# Fitting a Helical Minibinder to an ArsR/SmtB Transcription Factor

How can a binder cover a surface where oily side chains lie among histidines and acidic residues? Burying the oily groups is generally favorable, but polar groups cut off from water need new hydrogen-bond partners. This is the problem posed by a largely helical site on an ArsR/SmtB family transcription factor from Micrococcales.

Target sequence: MTEKTVQAAPTINEDTNAPALDALTAIHESIPSASTVSHMADVFSLLGDPGRIRILTALLNGPLKVRDIAAVTHQSQSSASHSLRLLRAHHVVSATKKGRESFYELEDQHVRSLLELTLAHVNHEGHTH

Starting minibinder, 74 residues: SPEEEELRRDIEFLREQLAKVDEVIADIRREIAEAEAEGEDGAEKVRILQGNLAAFLALRAMVQSELEAALRQQ

All structures and effects on binding described here are predicted by computation, not measured. Each candidate is made from the best design so far. Target residues are labelled as such; all others belong to the binder.

## 1. Leu14Tyr

Problem: What does Leu14Tyr, in helix 1, do?

Solution: The candidate comes out level in the prediction and is not kept. Leucine only grazes target His121, whereas tyrosine rests against target His121 and His124. Phe13 and Gln17 also gain contacts, but Glu66 loses its hydrogen bond to target His121, so the changes may cancel.

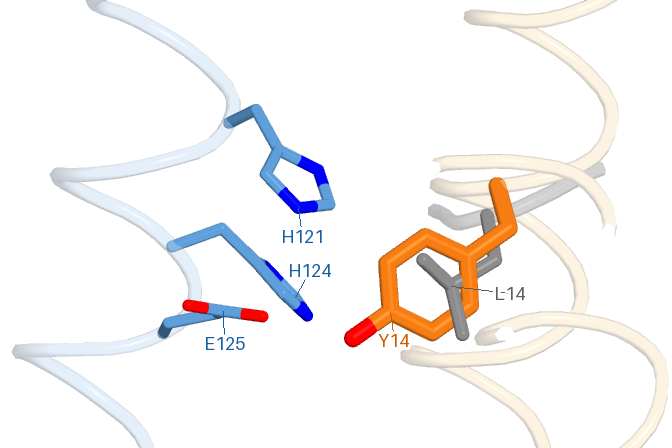
Leu14Tyr, with the old side chain gray, the new one orange, and target His121, His124 and Glu125 blue. Only one of the repeated predictions is pictured each time, with dashes for its possible hydrogen bonds; the description keeps to bonds found in a majority of the models.

## 2. Phe56Tyr

Problem: What follows when Phe56Tyr adds a hydroxyl in helix 2?

Solution: Performance in silico is about the same, so phenylalanine stays. Both rings lie against target His110, Ser113 and Leu114. Tyrosine adds hydrogen bonds to the target backbone at His110 and Leu114, which may only repay the cost of removing water from its hydroxyl.

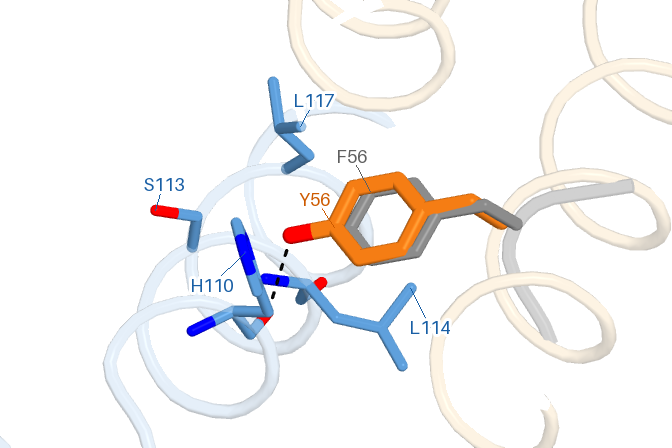
Phe56Tyr beside target His110, Ser113, Leu114 and Leu117.

## 3. Ala55Val

Problem: How does Ala55Val, a branched substitution in helix 2, fare?

Solution: It roughly ties in the prediction and is set aside. Alanine contacts target Leu114; valine also reaches target Met40, Val43 and Phe44. Phe13 and Leu59 gain packing while Ile48 and Ala58 lose it, suggesting a rearranged fit with no net benefit.

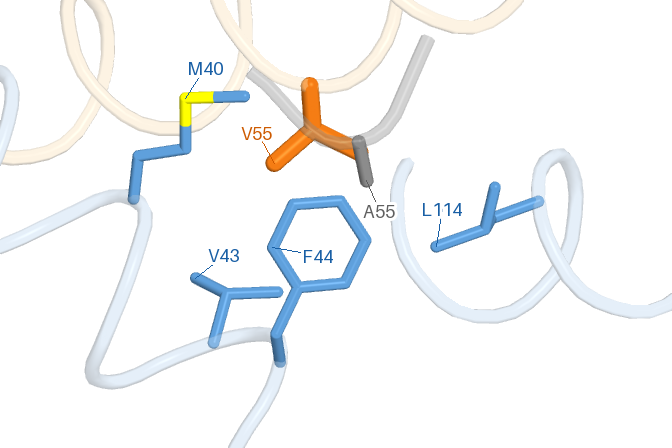
Ala55Val among target Met40, Val43, Phe44 and Leu114.

## 4. Lys20Glu and Ile28Met

Problem: What happens when helix 1 takes both Lys20Glu and Ile28Met?

Solution: The pair underperforms in silico and is dropped. Position 20 still meets target Leu117, and position 28 target His110. Gln17 gains hydrogen bonds, while Ile48 and Ala55 lose packing. Either the charge reversal or the more flexible methionine could be responsible.

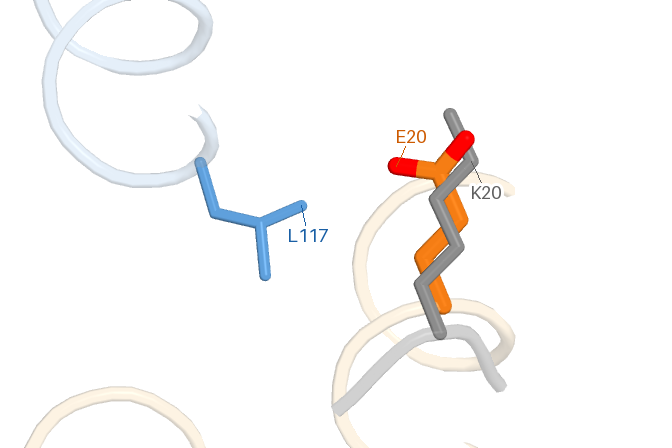
Lys20Glu beside target Leu117.

## 5. Ala55Arg

Problem: What does Ala55Arg do in helix 2?

Solution: It comes out far behind in the prediction and is discarded. No reliable binding arrangement emerges. Alanine sits against target Leu114 in hydrophobic surroundings, which probably cannot accommodate a long, charged side chain.

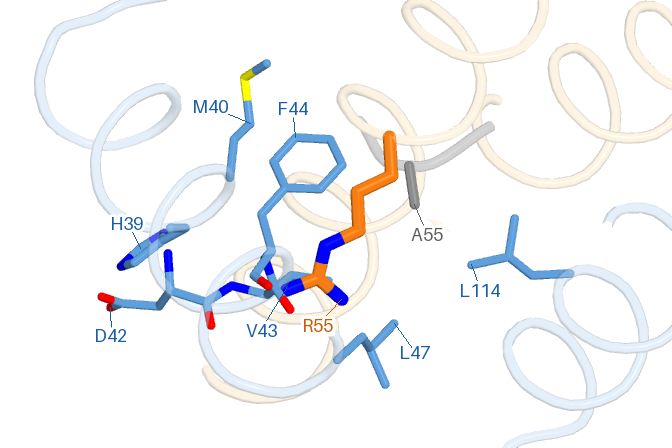
Ala55Arg laid onto the earlier design's pose, near target Met40, Val43, Phe44, Leu47 and Leu114.

## 6. Glu44Asp

Problem: Does shortening an acid in helix 2, through Glu44Asp, matter?

Solution: The prediction is essentially unchanged, and glutamate stays. Its hydrogen bond to target His91 disappears, and aspartate finds no lasting partner. That bond seems to contribute little.

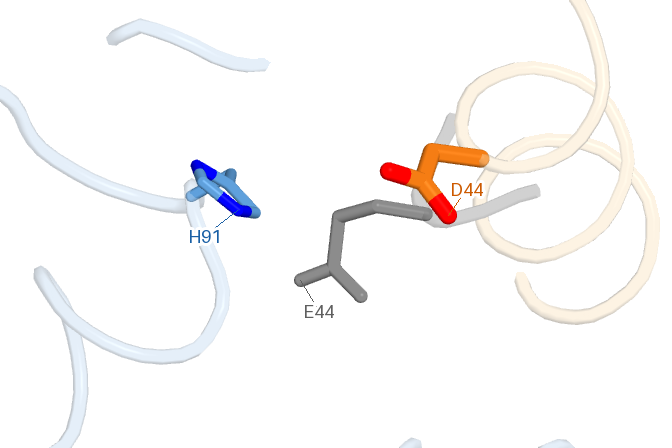
Glu44Asp near target His91.

## 7. Lys20Arg and Val24Tyr

Problem: How do Lys20Arg and Val24Tyr fare together in helix 1?

Solution: They come out behind in the prediction, and neither is kept. Arginine leans on target Leu117 as lysine does. Valine only brushes target His110, whereas tyrosine lies against target Ser113 and Leu117. The added contacts do not explain the decline, and neither substitution can be singled out.

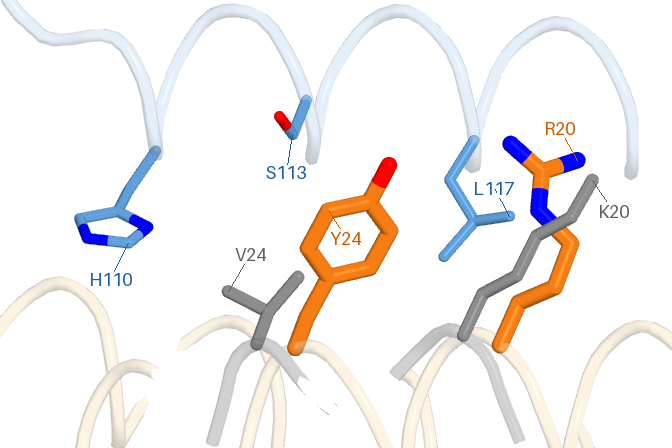
Val24Tyr and Lys20Arg with target His110, Ser113 and Leu117.

## 8. Leu59Phe

Problem: What comes of placing a ring in helix 2 with Leu59Phe?

Solution: This candidate outperforms the start in silico and becomes the best design so far. Leucine scarcely reaches target Leu114, Leu117 and Thr118; phenylalanine packs against these and target His121. The larger nonpolar side chain plausibly fills spare room. Gln17 also gains hydrogen bonds to the target's His121 and Leu117 backbone, although Ala55 loosens from target Leu114.

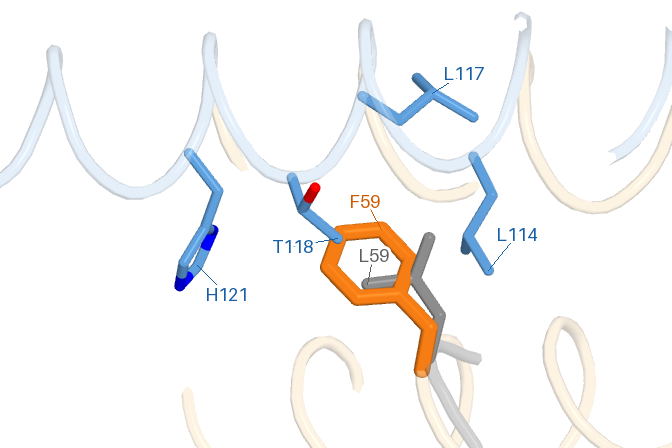
Leu59Phe among target Leu114, Leu117, Thr118 and His121.

## 9. Phe56Arg

Problem: What if Phe56Arg exchanges a helix 2 ring for a charge?

Solution: The candidate falls far behind in the prediction and is dropped. Phenylalanine covers target His110, Ser113 and Leu114, but with arginine the binder cannot be placed with confidence. Losing the ring and burying a charge are both plausible costs.

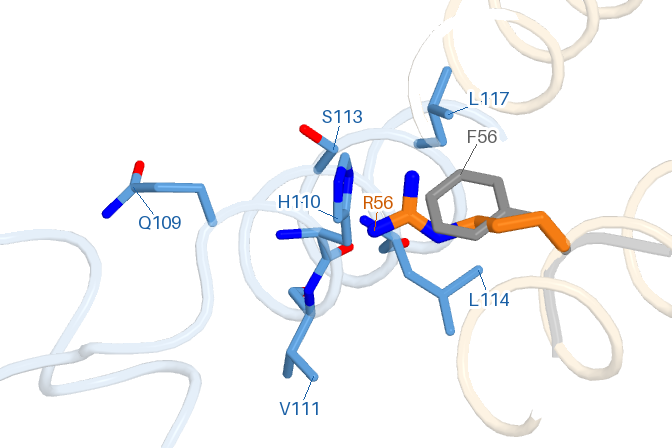
Phe56Arg laid onto the earlier design's pose, near target His110, Ser113, Leu114 and Leu117.

## 10. Glu6Asn

Problem: What is the effect of Glu6Asn, early in helix 1?

Solution: It makes no clear difference in silico and is not carried forward. Glutamate merely skims target Thr128, and asparagine has no stable contact, as fits a position at the interface's edge.

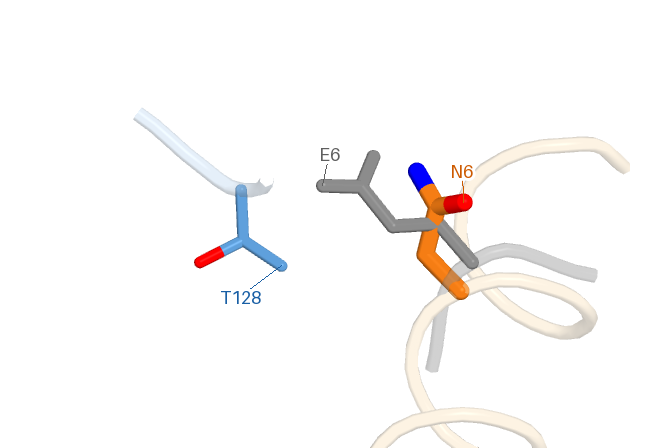
Glu6Asn near target Thr128.

## 11. Glu44His and Phe56Gln

Problem: How does the design respond to Glu44His with Phe56Gln in helix 2?

Solution: It underperforms badly in silico, so both are discarded. The original residues engage the target at His91 and around His110, respectively; the candidate has no dependable docked structure. Loss of the ring is a reasonable suspect, given Phe56Arg, but the histidine may contribute.

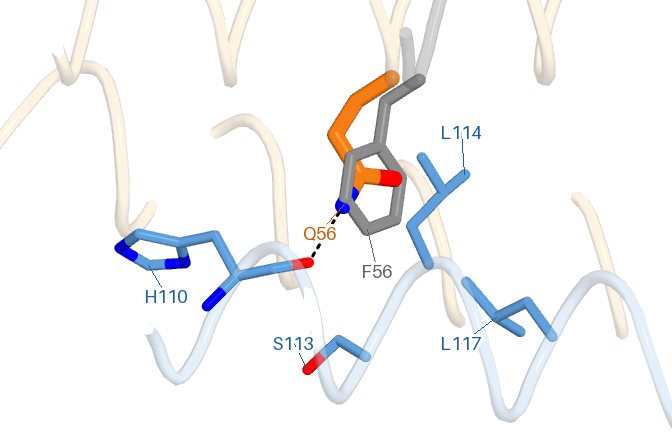
Phe56Gln with target His110, Ser113, Leu114 and Leu117.

## 12. Ala55Leu

Problem: Where does Ala55Leu, in helix 2, leave the design?

Solution: It comes out ahead in the prediction, and Leu55 joins Phe59 in the best design so far. Alanine by now only grazes target Val43, Phe44 and Leu114; leucine nestles against these and target Leu47. It probably supplies reach that valine lacks, without arginine's charge, although those candidates did not carry Phe59.

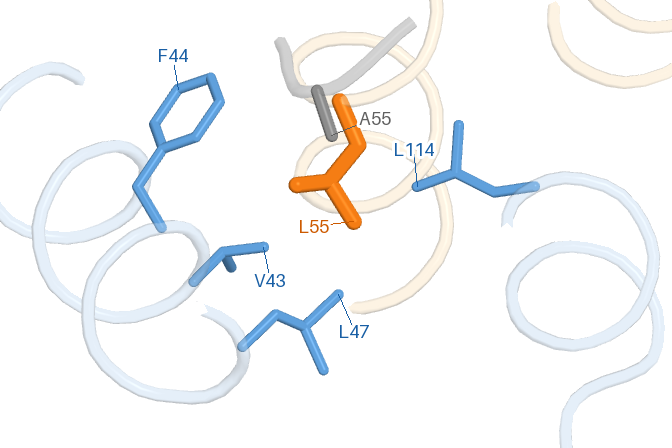
Ala55Leu among target Val43, Phe44, Leu47 and Leu114.

## 13. Arg47Gln

Problem: What follows when Arg47Gln removes a charge from helix 2?

Solution: The candidate holds level in silico, and arginine stays. Arg47 lies against target His39 and hydrogen-bonds to it through the binder backbone, while glutamine hardly reaches it. Arginine's contacts here appear dispensable.

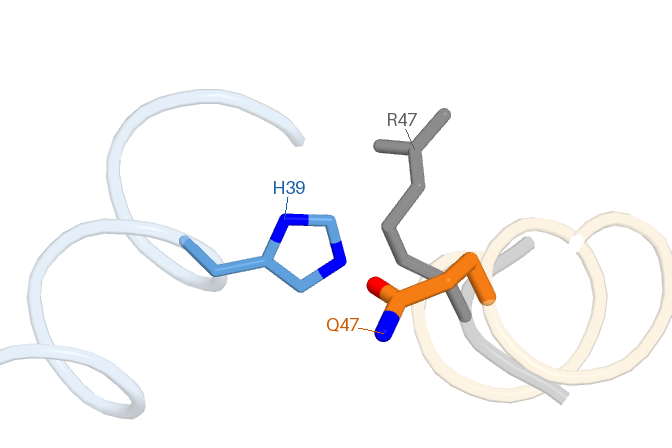
Arg47Gln beside target His39.

## 14. Ile48Phe

Problem: How does Ile48Phe, an aromatic substitution in helix 2, fare?

Solution: The prediction puts it far behind, and it is dropped. Isoleucine rests on target His91, whereas phenylalanine meets target Asp108. Despite gains elsewhere, Glu44 loses its bond to target His91 and Arg47 its hold on target His39. The ring may be too bulky here, and a carboxylate is a poor partner for it.

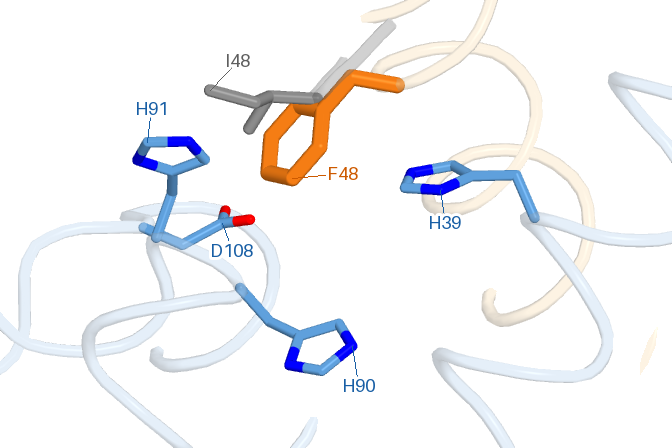
Ile48Phe with target His39, His90, His91 and Asp108.

## 15. Phe56Asn

Problem: What does a small amide do in helix 2, as Phe56Asn?

Solution: It underperforms by a wide margin in silico and is not kept. The ring's packing against target His110, Ser113 and Leu114 dwindles to a faint touch on the last. Asparagine is probably unable to cover this patch.

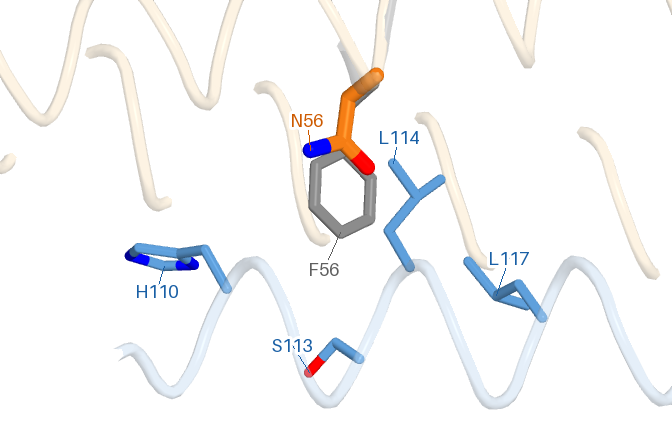
Phe56Asn near target His110, Ser113, Leu114 and Leu117.

## 16. Arg47Trp and Leu57Phe

Problem: What happens when Arg47Trp and Leu57Phe enter helix 2 together?

Solution: The pair comes out ahead in the prediction, and both join the best design so far. Tryptophan retains arginine's packing and backbone hydrogen bond with target His39 and adds a side-chain hydrogen bond to it. Phe13 gains contact with target Ala120. Neither residue at position 57 steadily touches the target, so tryptophan seems the likelier contributor, but no candidate isolates it.

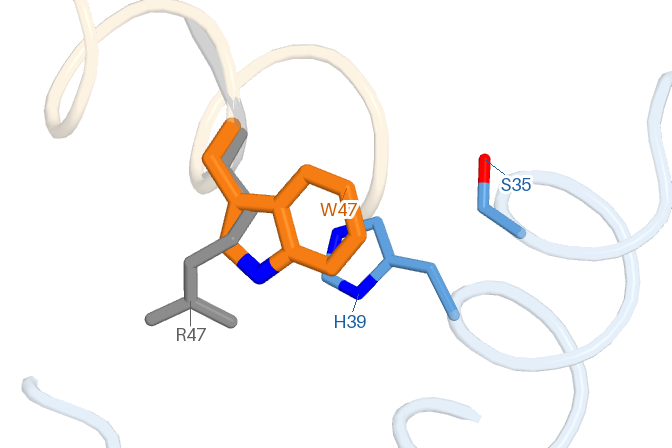
Arg47Trp beside target Ser35 and His39.

## 17. Asn52Phe and Phe56Met

Problem: What is the combined effect of Asn52Phe and Phe56Met in helix 2?

Solution: The candidate underperforms heavily in silico and is discarded. Phe52 contacts target Val43, His110 and Val111 but gives up asparagine's hydrogen bond to target Asp108. Met56 only skims target Leu114 and Leu117, losing the ring's packing, and contacts with target His91 vanish too. Either substitution could be costly.

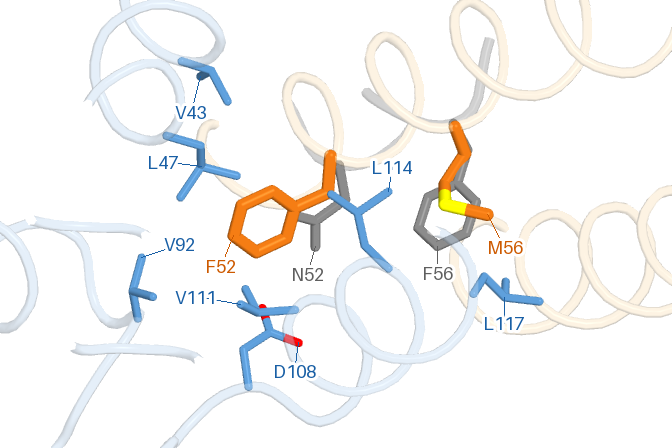
Asn52Phe and Phe56Met among target Val43, Asp108, Val111, Leu114 and Leu117.

## 18. Phe56Ser

Problem: How does the design fare with Phe56Ser in helix 2?

Solution: It comes out behind in the prediction, so phenylalanine remains. Serine keeps contact with target Leu114 but loses target His110 and Ser113, and Phe59 slips off target Leu114. This again suggests a need for a ring, though the contacts do not clearly explain why serine costs less than asparagine.

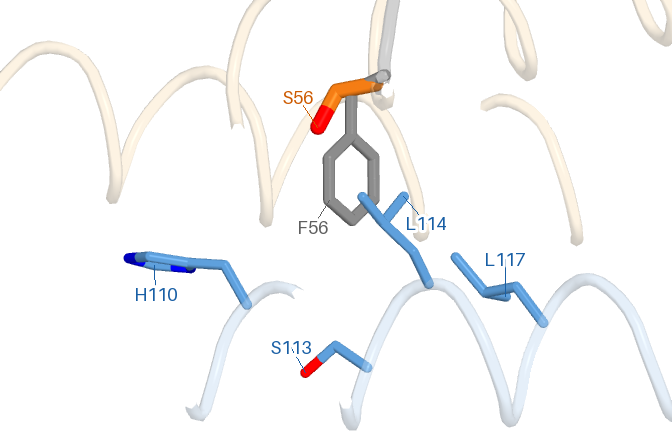
Phe56Ser with target His110, Ser113, Leu114 and Leu117.

## 19. Gln17Tyr

Problem: What does Gln17Tyr do in helix 1?

Solution: It lands far behind in the prediction and is dropped. Glutamine hydrogen-bonds to target His121 and the backbone of target Leu117. Tyrosine keeps the latter bond and adds one to the backbone of target Thr118, but only packs against the histidine. Phe13 loses target Ala120 and Phe59 loses target His121, so the ring may be crowding its neighbors.

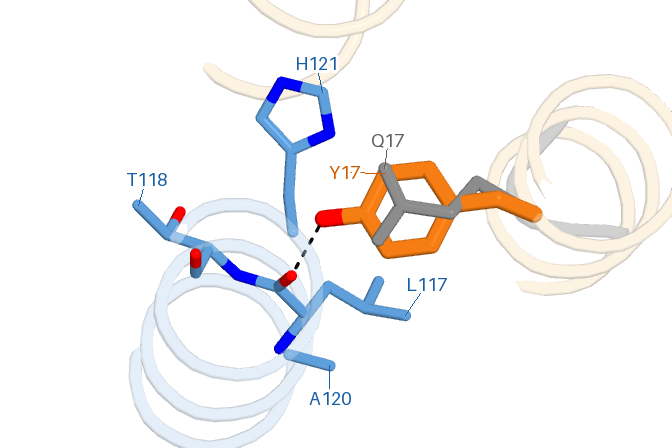
Gln17Tyr among target Leu117, Thr118, Ala120 and His121.

## What this target wants from a binder

The best design overall is candidate 16, which carries Arg47Trp, Ala55Leu, Leu57Phe and Leu59Phe. It far outperforms the start in silico, and its interface is predicted with confidence.

Final sequence: SPEEEELRRDIEFLREQLAKVDEVIADIRREIAEAEAEGEDGAEKVWILQGNLALFFAFRAMVQSELEAALRQQ

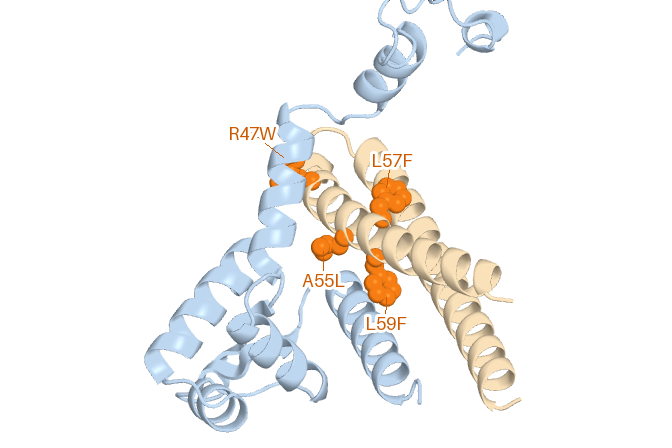
The final complex, with the target pale blue, the binder pale orange and side chains that differ from the start as orange spheres.

The predictions favor a hydrophobic core on helix 2: leucine at 55 against target Val43, Phe44, Leu47 and Leu114; phenylalanine or tyrosine at 56 over target His110, Ser113 and Leu114; and phenylalanine at 59 against target Leu114, Leu117, Thr118 and His121.

Around that core, the favored design pairs Gln17 with target His121, Asn52 with target Asp108, and Ile48 with target His91. Trp47 engages target His39, though its predicted benefit is seen only together with Phe57. Positions 6, 14 and 44 each tolerate a substitution without gain.

The predictions argue against arginine at 55, nonaromatic residues at 56, and bulky rings at 17 or 48. They also disfavor the pairs involving positions 20 and 52, where individual effects remain unresolved. Added bulk appears to help where it fills hydrophobic space and leaves the surrounding polar contacts intact.